Q: The target is a type II toxin-antitoxin system RelE/ParE family toxin from Alphaproteobacteria.

Target sequence: MPLEILRSPAAEADLFDIWAFIAEDSVSAADRHLRRLMEVLHTLAAAPAMGRERGELAPGLRSFPVGNYALYYRIEGNSLILVRALNAARQAEPDLFID

Starting nanobody, numbered sequentially: QVQLQESGGGLVQAGGSLRLSCAVSGSISSIFVYGWYRQAPGKQREFVASILGESNPKYRDSVKGRFTISRDNAKNTVYLQMNSLKPEDTAVYYCNADDFLGPFFGEGLPYWGQGTQVTVSS

This is the structural model for those sequences.
């Protein structure tokens, strides 16, 4: 039984930023990319241990790469919480996962 | 269940300003993203500006600094303030509303207005 997917306000803003960046060139490509990210998120909800443990960034944090981006999430009870969605080339630091 | 009505388009000289309005009515409680798109003849519809929630605006680079998207929640109206207009801004402008992630979680449908013509003469 897959976990319920929840999204932090920061994660929603991240997804919007990703969409807007791509949409400048093509709205259909932006929509397709967001669909791919959400499909991966659903896969993680069914198998949450697939992501790499990133306890060095925040307690319980996991990450999973999707193309040029990485999804950062944690498990709380019966929920998968998407914490951030960031460009994979960006150096991840603990201050990105506070709040 | 949601209706969008654009207004404020027209003919303006280059360098001029226009303010587009999008009146939103109906069951809007699940709508989180409002946006403006434009389509010139023979071209694909392109993103212009969007706002997530109450205060997170995004713009295409070519309009950044000239256009401002805003919301008036008391009036259920979305605005696009267009300054320093150029002939290449000539297009039909469409208002859009969506639960940005809803279609991927089985919620919400995108809603579109009918469009308003903006013509910028050189």
């Amino acid at each position: 039984m897959p976990l319920e997917i929840l999204r932090s306000p920061a994660a929603e803003a991240d997804l919007f930023d990703i969409w807007a960046f791509i949409a400048e060139d093509s709205v259909s490509a932006a929509d397709r990319h967001l669909r791919r990210l959400m499909e991966v998120l659903h896969t993680l909800a069914a198998a949450p241990a697939m992501g790499r443990e990133r306890g060095e960034l925040a307690p319980g944090l996991r990450s999973f790469p999707v193309g040029n981006y990485a999804l950062y999430y944690r498990i709380e009870g019966n929920s998968l919480i998407l914490v951030r969605a960031l460009n994979a080339a960006r150096q991840a630091e603990p201050d990105l996962f506070i709040d | 269940q949601v209706q969008l009505q654009e207004s404020g388009g027209g003919l303006v000289q280059a360098g001029g300003s226009l303010r587009l309005s999008c009146a939103v009515s109906g069951s809007i409680s699940s709508i989180f993203v409002y946006g403006w798109y434009r389509q010139a003849p023979g071209k694909q519809r392109e993103f212009v500006a969007s706002i997530l929630g109450e205060s997170n605006p995004k713009y295409r680079d070519s309009v950044k600094g000239r256009f401002t998207i805003s919301r008036d929640n008391a009036k259920n109206t979305v605005y696009l303030q267009m300054n320093s207009l150029k002939p290449e801004d000539t297009a039909v402008y469409y208002c859009n509303a969506d639960d940005f992630l809803g279609p991927f979680f089985g919620e919400g449908l995108p809603y579109w207005g009918q469009g308003t013509q903006v013509t910028v003469s050189s």

A: All structures and binding effects here are computed predictions, not measurements.

Q: Does S50D, in the binder's CDR2, increase binding, decrease it or leave it unchanged?

A: Predicted binding is about unchanged, so the starting design stays. Binder S50 rests against target F16. The variant has no reliable pose, so how aspartate fits there is uncertain.

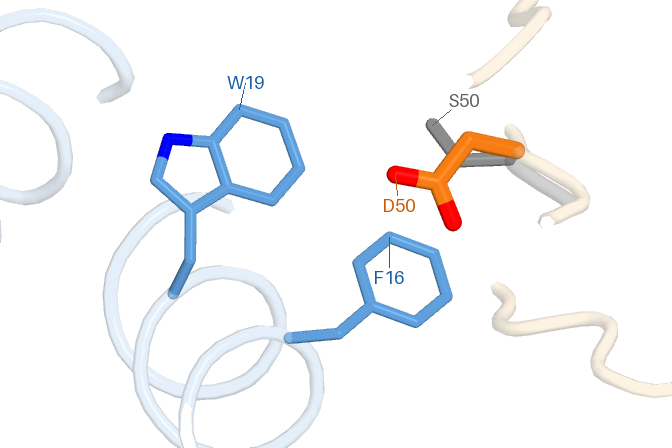
S50D is overlaid on the earlier pose near target F16 and W19, with the old side chain gray, the new one orange and target residues blue. The close-ups each come from a single predicted structure, whose polar contacts are dashed; a bond that most other predictions lack is treated as absent in the text.

Q: What is expected from D99N with F100V, in CDR3?

A: Binding is likely impaired. Binder D99 has no steady contact, but F100 lies against target L15, F16, W19 and L34. Valine may be too small for that hydrophobic patch, though the pose is uncertain and the edits come together.

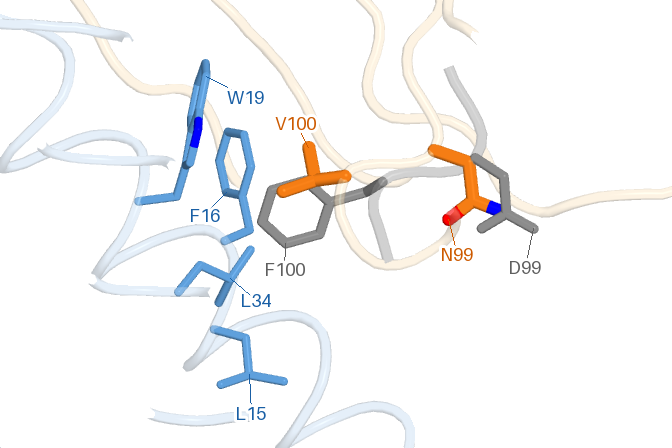
F100V and D99N are shown with target L15, F16, W19 and L34.

Q: What do L52W, F104W and F105H together do to binding?

A: It is predicted to weaken. Binder L52 touches target F16, while in CDR3, F104 meets target L34, R35 and M38, and F105 meets target I5, R7, M38 and H42. Without a dependable new pose, no single edit can be blamed.

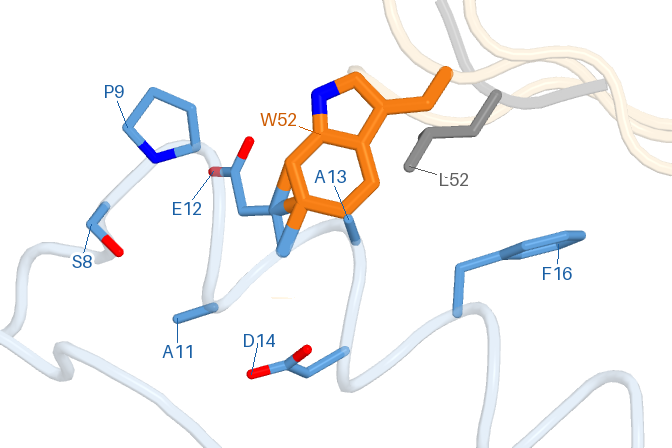
L52W is shown with target E12, A13, F16 and their neighbors.

Q: Does binding rise after N56Q, in CDR2?

A: No, it is predicted to fall. Binder N56 sits against target F16. Glutamine carries the same amide one carbon farther out, which may fit less well, though its placement is unresolved.

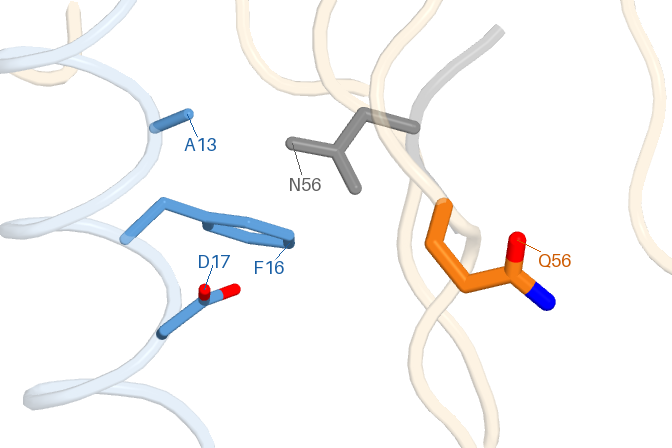
N56Q is shown with target A13, F16 and D17.

Q: How does binding shift, if at all, with F100Y?

A: It shifts downward in the prediction. Tyrosine adds a hydroxyl to the ring lying among target L15, F16, W19 and L34. Burying that polar group may be costly, but no clear pose confirms this.

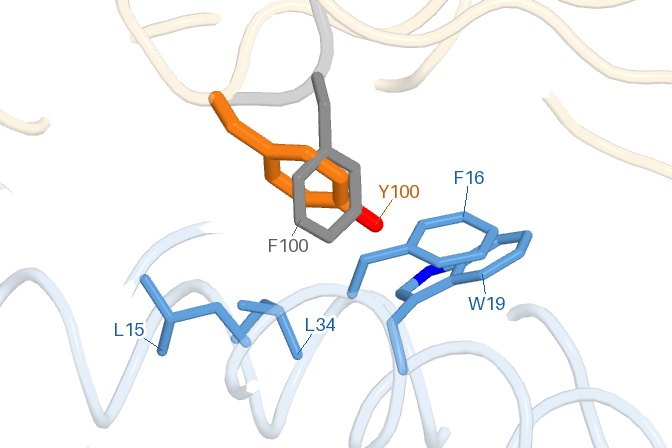
F100Y is shown with target L15, F16, W19 and L34.

Q: I need something at least as good as the best design so far. Does S50Y clear that bar?

A: No, it is expected to fall short. Its pose is uncertain, but since aspartate is tolerated here, the space beside target F16 may suit only small side chains.

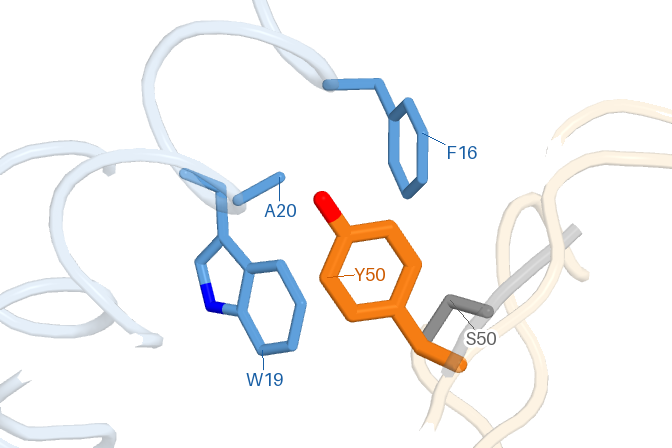
S50Y is shown with target F16, W19 and A20.

Q: How would you classify the combined effect of V33I, S55T and P103K?

A: Predicted binding decreases. Binder V33 in CDR1 only grazes target F16, and S55 in CDR2 and P103 in CDR3 make no lasting contact. These contacts don't explain the loss, and the variant cannot be placed reliably.

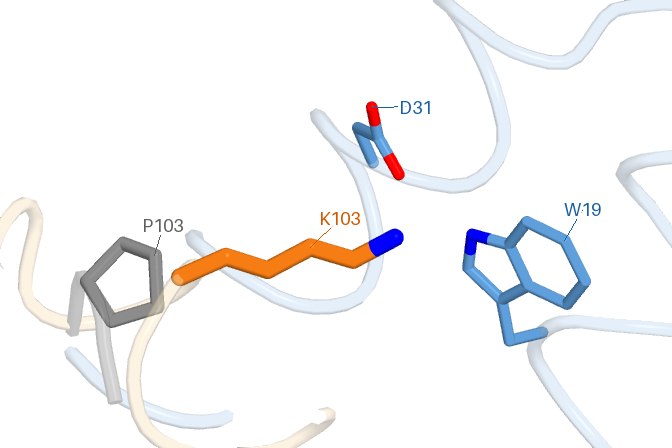
P103K is shown with target W19 and D31.

Q: What is the expected outcome of F100V alone?

A: Binding is likely impaired, even without D99N. The pose is unsettled, but the valine and tyrosine results suggest that the patch around target L15 and W19 prefers a large, fully nonpolar side chain.

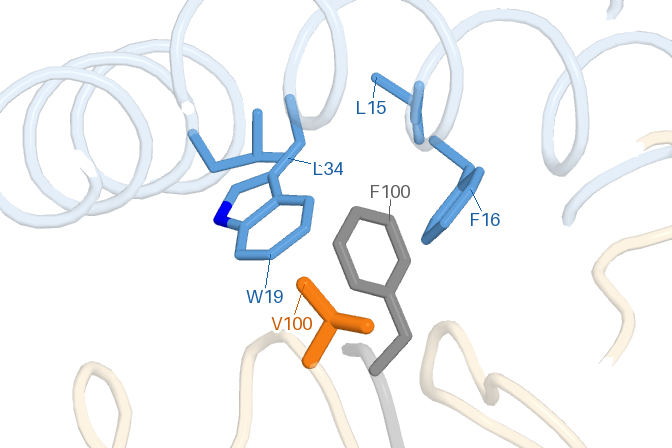
F100V is shown with target L15, F16, W19 and L34.

Q: What consequence do N56H and F105W have?

A: Predicted binding becomes much stronger, making this the best design so far. Binder H56 keeps the contact with target F16, adds A13 and D17, and hydrogen-bonds to D17, as suits a ring with polar nitrogens. Binder W105 lies against target D31, L34 and R35, where phenylalanine met I5, R7, M38 and H42; its broad ring may cover that stretch of helix well. Binder L101 also trades target R7 for M38. Both edits carry forward, and their shares of the gain are unknown.

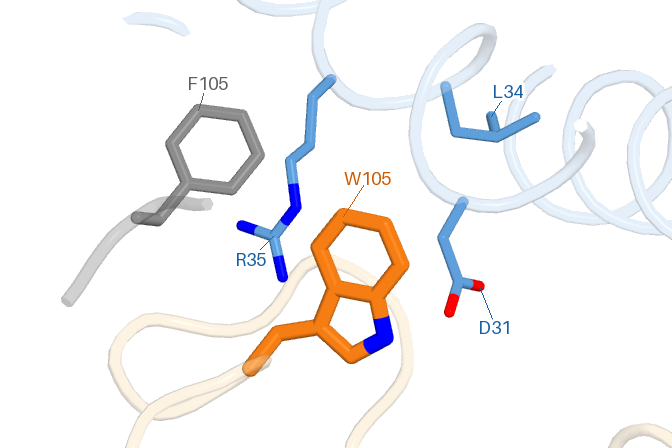
F105W is shown with target D31, L34 and R35.

Q: Does binding rise with F32L in CDR1 plus E107D and P110D in CDR3?

A: Yes, it is predicted to rise, and all three are kept. None of these positions had a steady contact, and now only L32 brushes target E12. Binder L101 regains target R7, while F100 loses target L34. The contacts leave the gain unexplained.

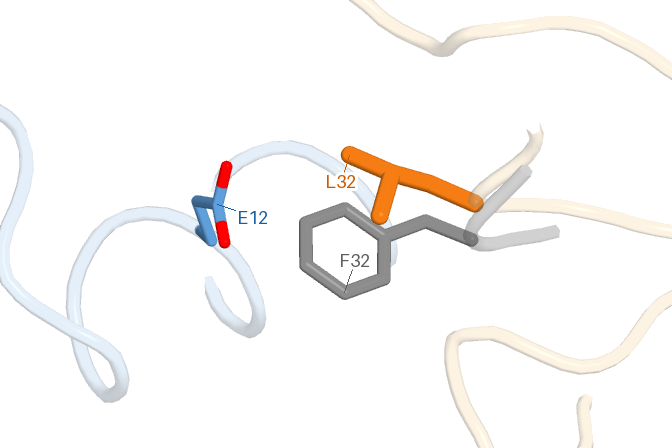
F32L is shown with target E12.

Q: Which way, if any, does H56F move binding?

A: Sharply downward in the prediction. Binder H56 touches target A13 and F16 and hydrogen-bonds to D17. Phenylalanine cannot make that bond, a plausible cause, although the variant has no trustworthy pose.

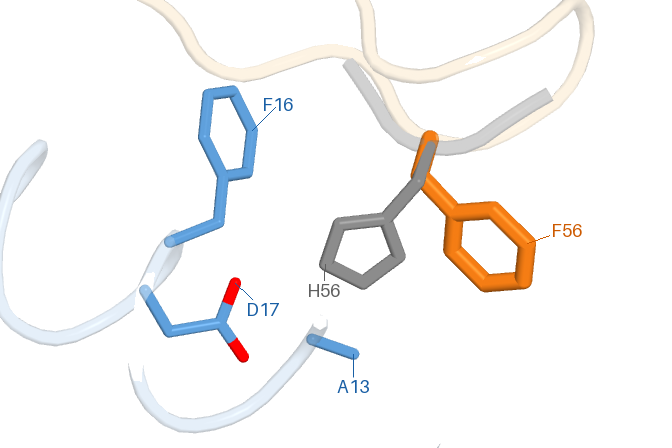
H56F is shown with target A13, F16 and D17.

Q: Does the CDR2 variant with I51F, H56N and K58Q at least match the best design so far?

A: No, it is predicted to fall far short. Binder I51 only skims target F16, but H56 hydrogen-bonds to target D17, and K58 forms a salt bridge with it while touching target F16 and A20. Changing both partners of D17 may be the problem, but the pose is unclear and no edit is isolated.

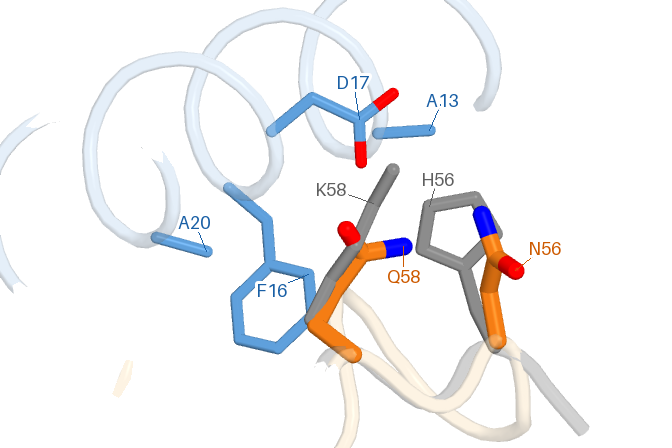
H56N and K58Q are shown with target A13, F16, D17 and A20.

Q: Is binding increased, decreased or unchanged by L32H?

A: About unchanged in the prediction, so L32 stays. Either side chain only brushes target E12, suggesting a peripheral position. Binder F100 regains target L34 without evident benefit.

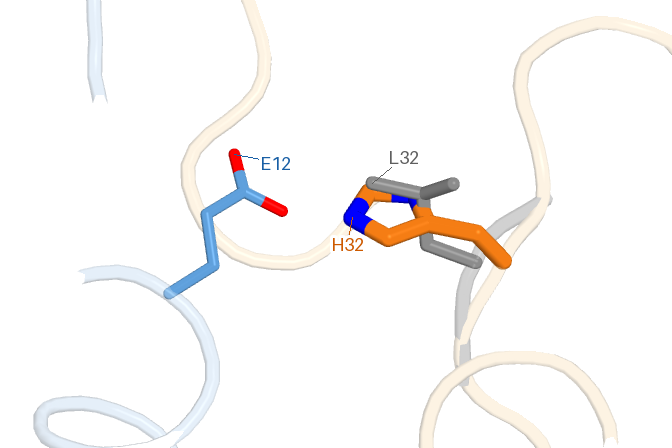
L32H is shown with target E12.

Q: How should the variant with L52F, F100E and L101W compare with the best design so far?

A: Binding is expected to be greatly impaired. Binder L52 rests on target A13 and F16, F100 on target L15, F16 and W19, and L101 on target R7, L15, L34 and M38. Glutamate would bring a charge into a hydrophobic patch, and the two new rings may crowd their sites, but the edits come together and the pose is uncertain.

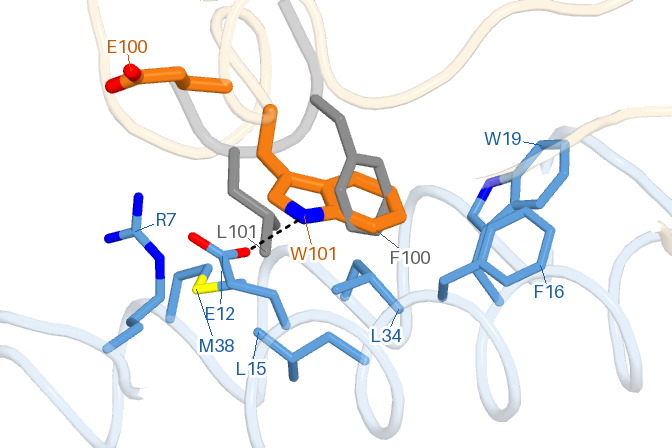
L101W and F100E are shown with target R7, E12, L15, F16, W19, L34 and M38.

Q: What does D98N, in CDR3, do to binding?

A: Predicted binding becomes stronger, and the edit is kept. Neither residue steadily contacts the target, but target R35 gains a backbone hydrogen bond with binder W105 and a salt bridge with binder D107. Removing a negative charge may help this acidic loop settle against R35.

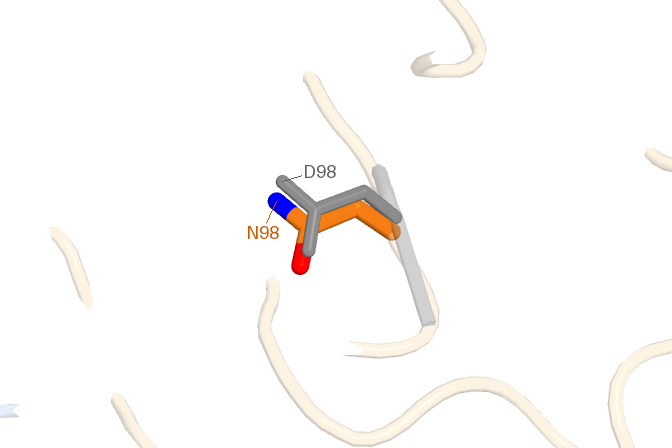
D98N is shown with no target residue close enough to draw.

Q: Does binding rise after L52N?

A: No, it is predicted to fall steeply. Binder L52 now nestles against target E12, A13 and F16. Asparagine is similar in size but polar, so it probably loses hydrophobic packing, though no firm pose emerges.

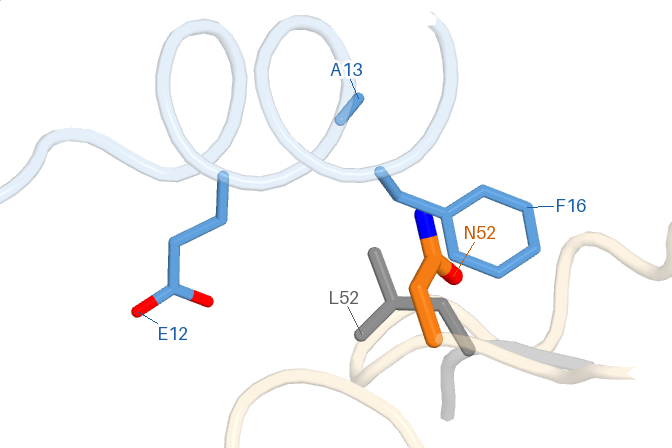
L52N is shown with target E12, A13 and F16.

Q: How does binding shift, if at all, with I51M, L101I and G106S?

A: It is predicted to shift downward. Binder M51 grazes target F16 as isoleucine did. In CDR3, I101 keeps target R7 and M38 but swaps L34 for L15, and S106 keeps a faint contact with target R35 while losing that with D31. Altered branching or lost glycine flexibility could matter, but the edits aren't separated.

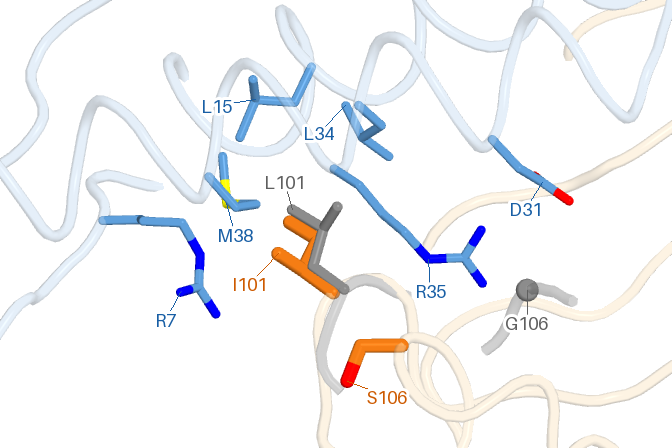
L101I and G106S are shown with target R7, L15, D31, L34, R35 and M38.

Q: Is the variant with H56I, K58Y and F100M at least as good as the best design so far?

A: No, predicted binding falls far short. The new side chains cannot reproduce the hydrogen bond and salt bridge to target D17, or the ring against target L15, F16 and W19. Any of these losses could contribute, and the pose is undetermined.

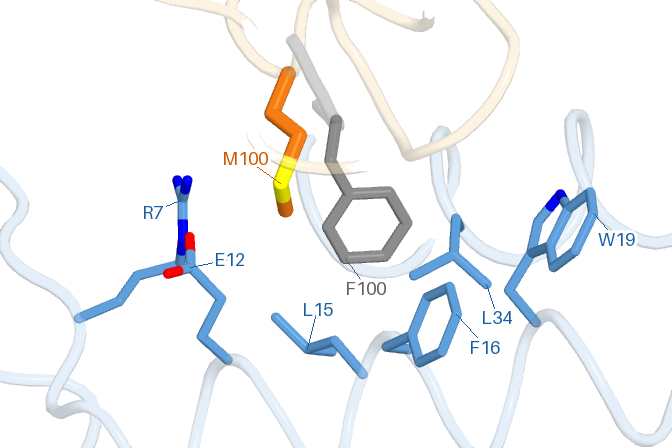
F100M is shown with target L15, F16, W19 and their neighbors.

Q: Which design is best overall?

A: The one carrying F32L, N56H, D98N, F105W, E107D and P110D. It is predicted to bind far better than the start, with a confidently modelled interface.

Its sequence: QVQLQESGGGLVQAGGSLRLSCAVSGSISSILVYGWYRQAPGKQREFVASILGESHPKYRDSVKGRFTISRDNAKNTVYLQMNSLKPEDTAVYYCNANDFLGPFWGDGLDYWGQGTQVTVSS

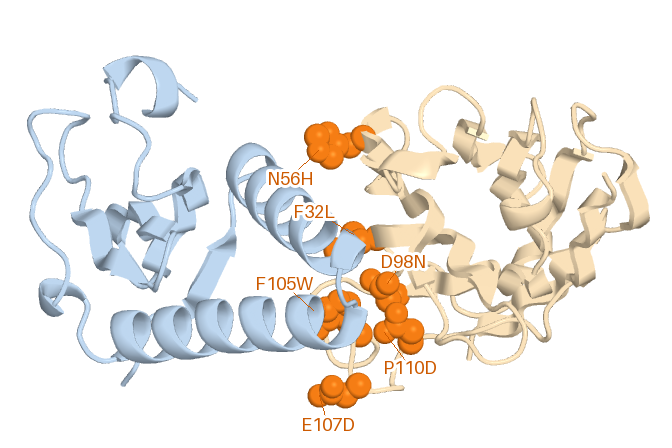
The final complex has the target in pale blue and the binder in pale orange, with side chains that differ from the start as orange spheres.

Q: What does this target want from a binder?

A: The predictions favor hydrophobic cover around target F16, with polar partners at its edge. On the binder, that means phenylalanine at 100, leucine at 52 and a small residue at 50, with histidine at 56 and lysine at 58 to engage target D17.

Around target L34, R35 and M38, they favor binder L101 and W105 for packing and D107 for a salt bridge, apparently helped by a neutral N98. The binder's framework adds Y37 against target V27, F47 against target W19 and A23, and R60 paired with target E24, though no variant tests these.

They argue against valine or tyrosine at 100, a bulky ring at 50, polar asparagine at 52 and a purely nonpolar ring at 56.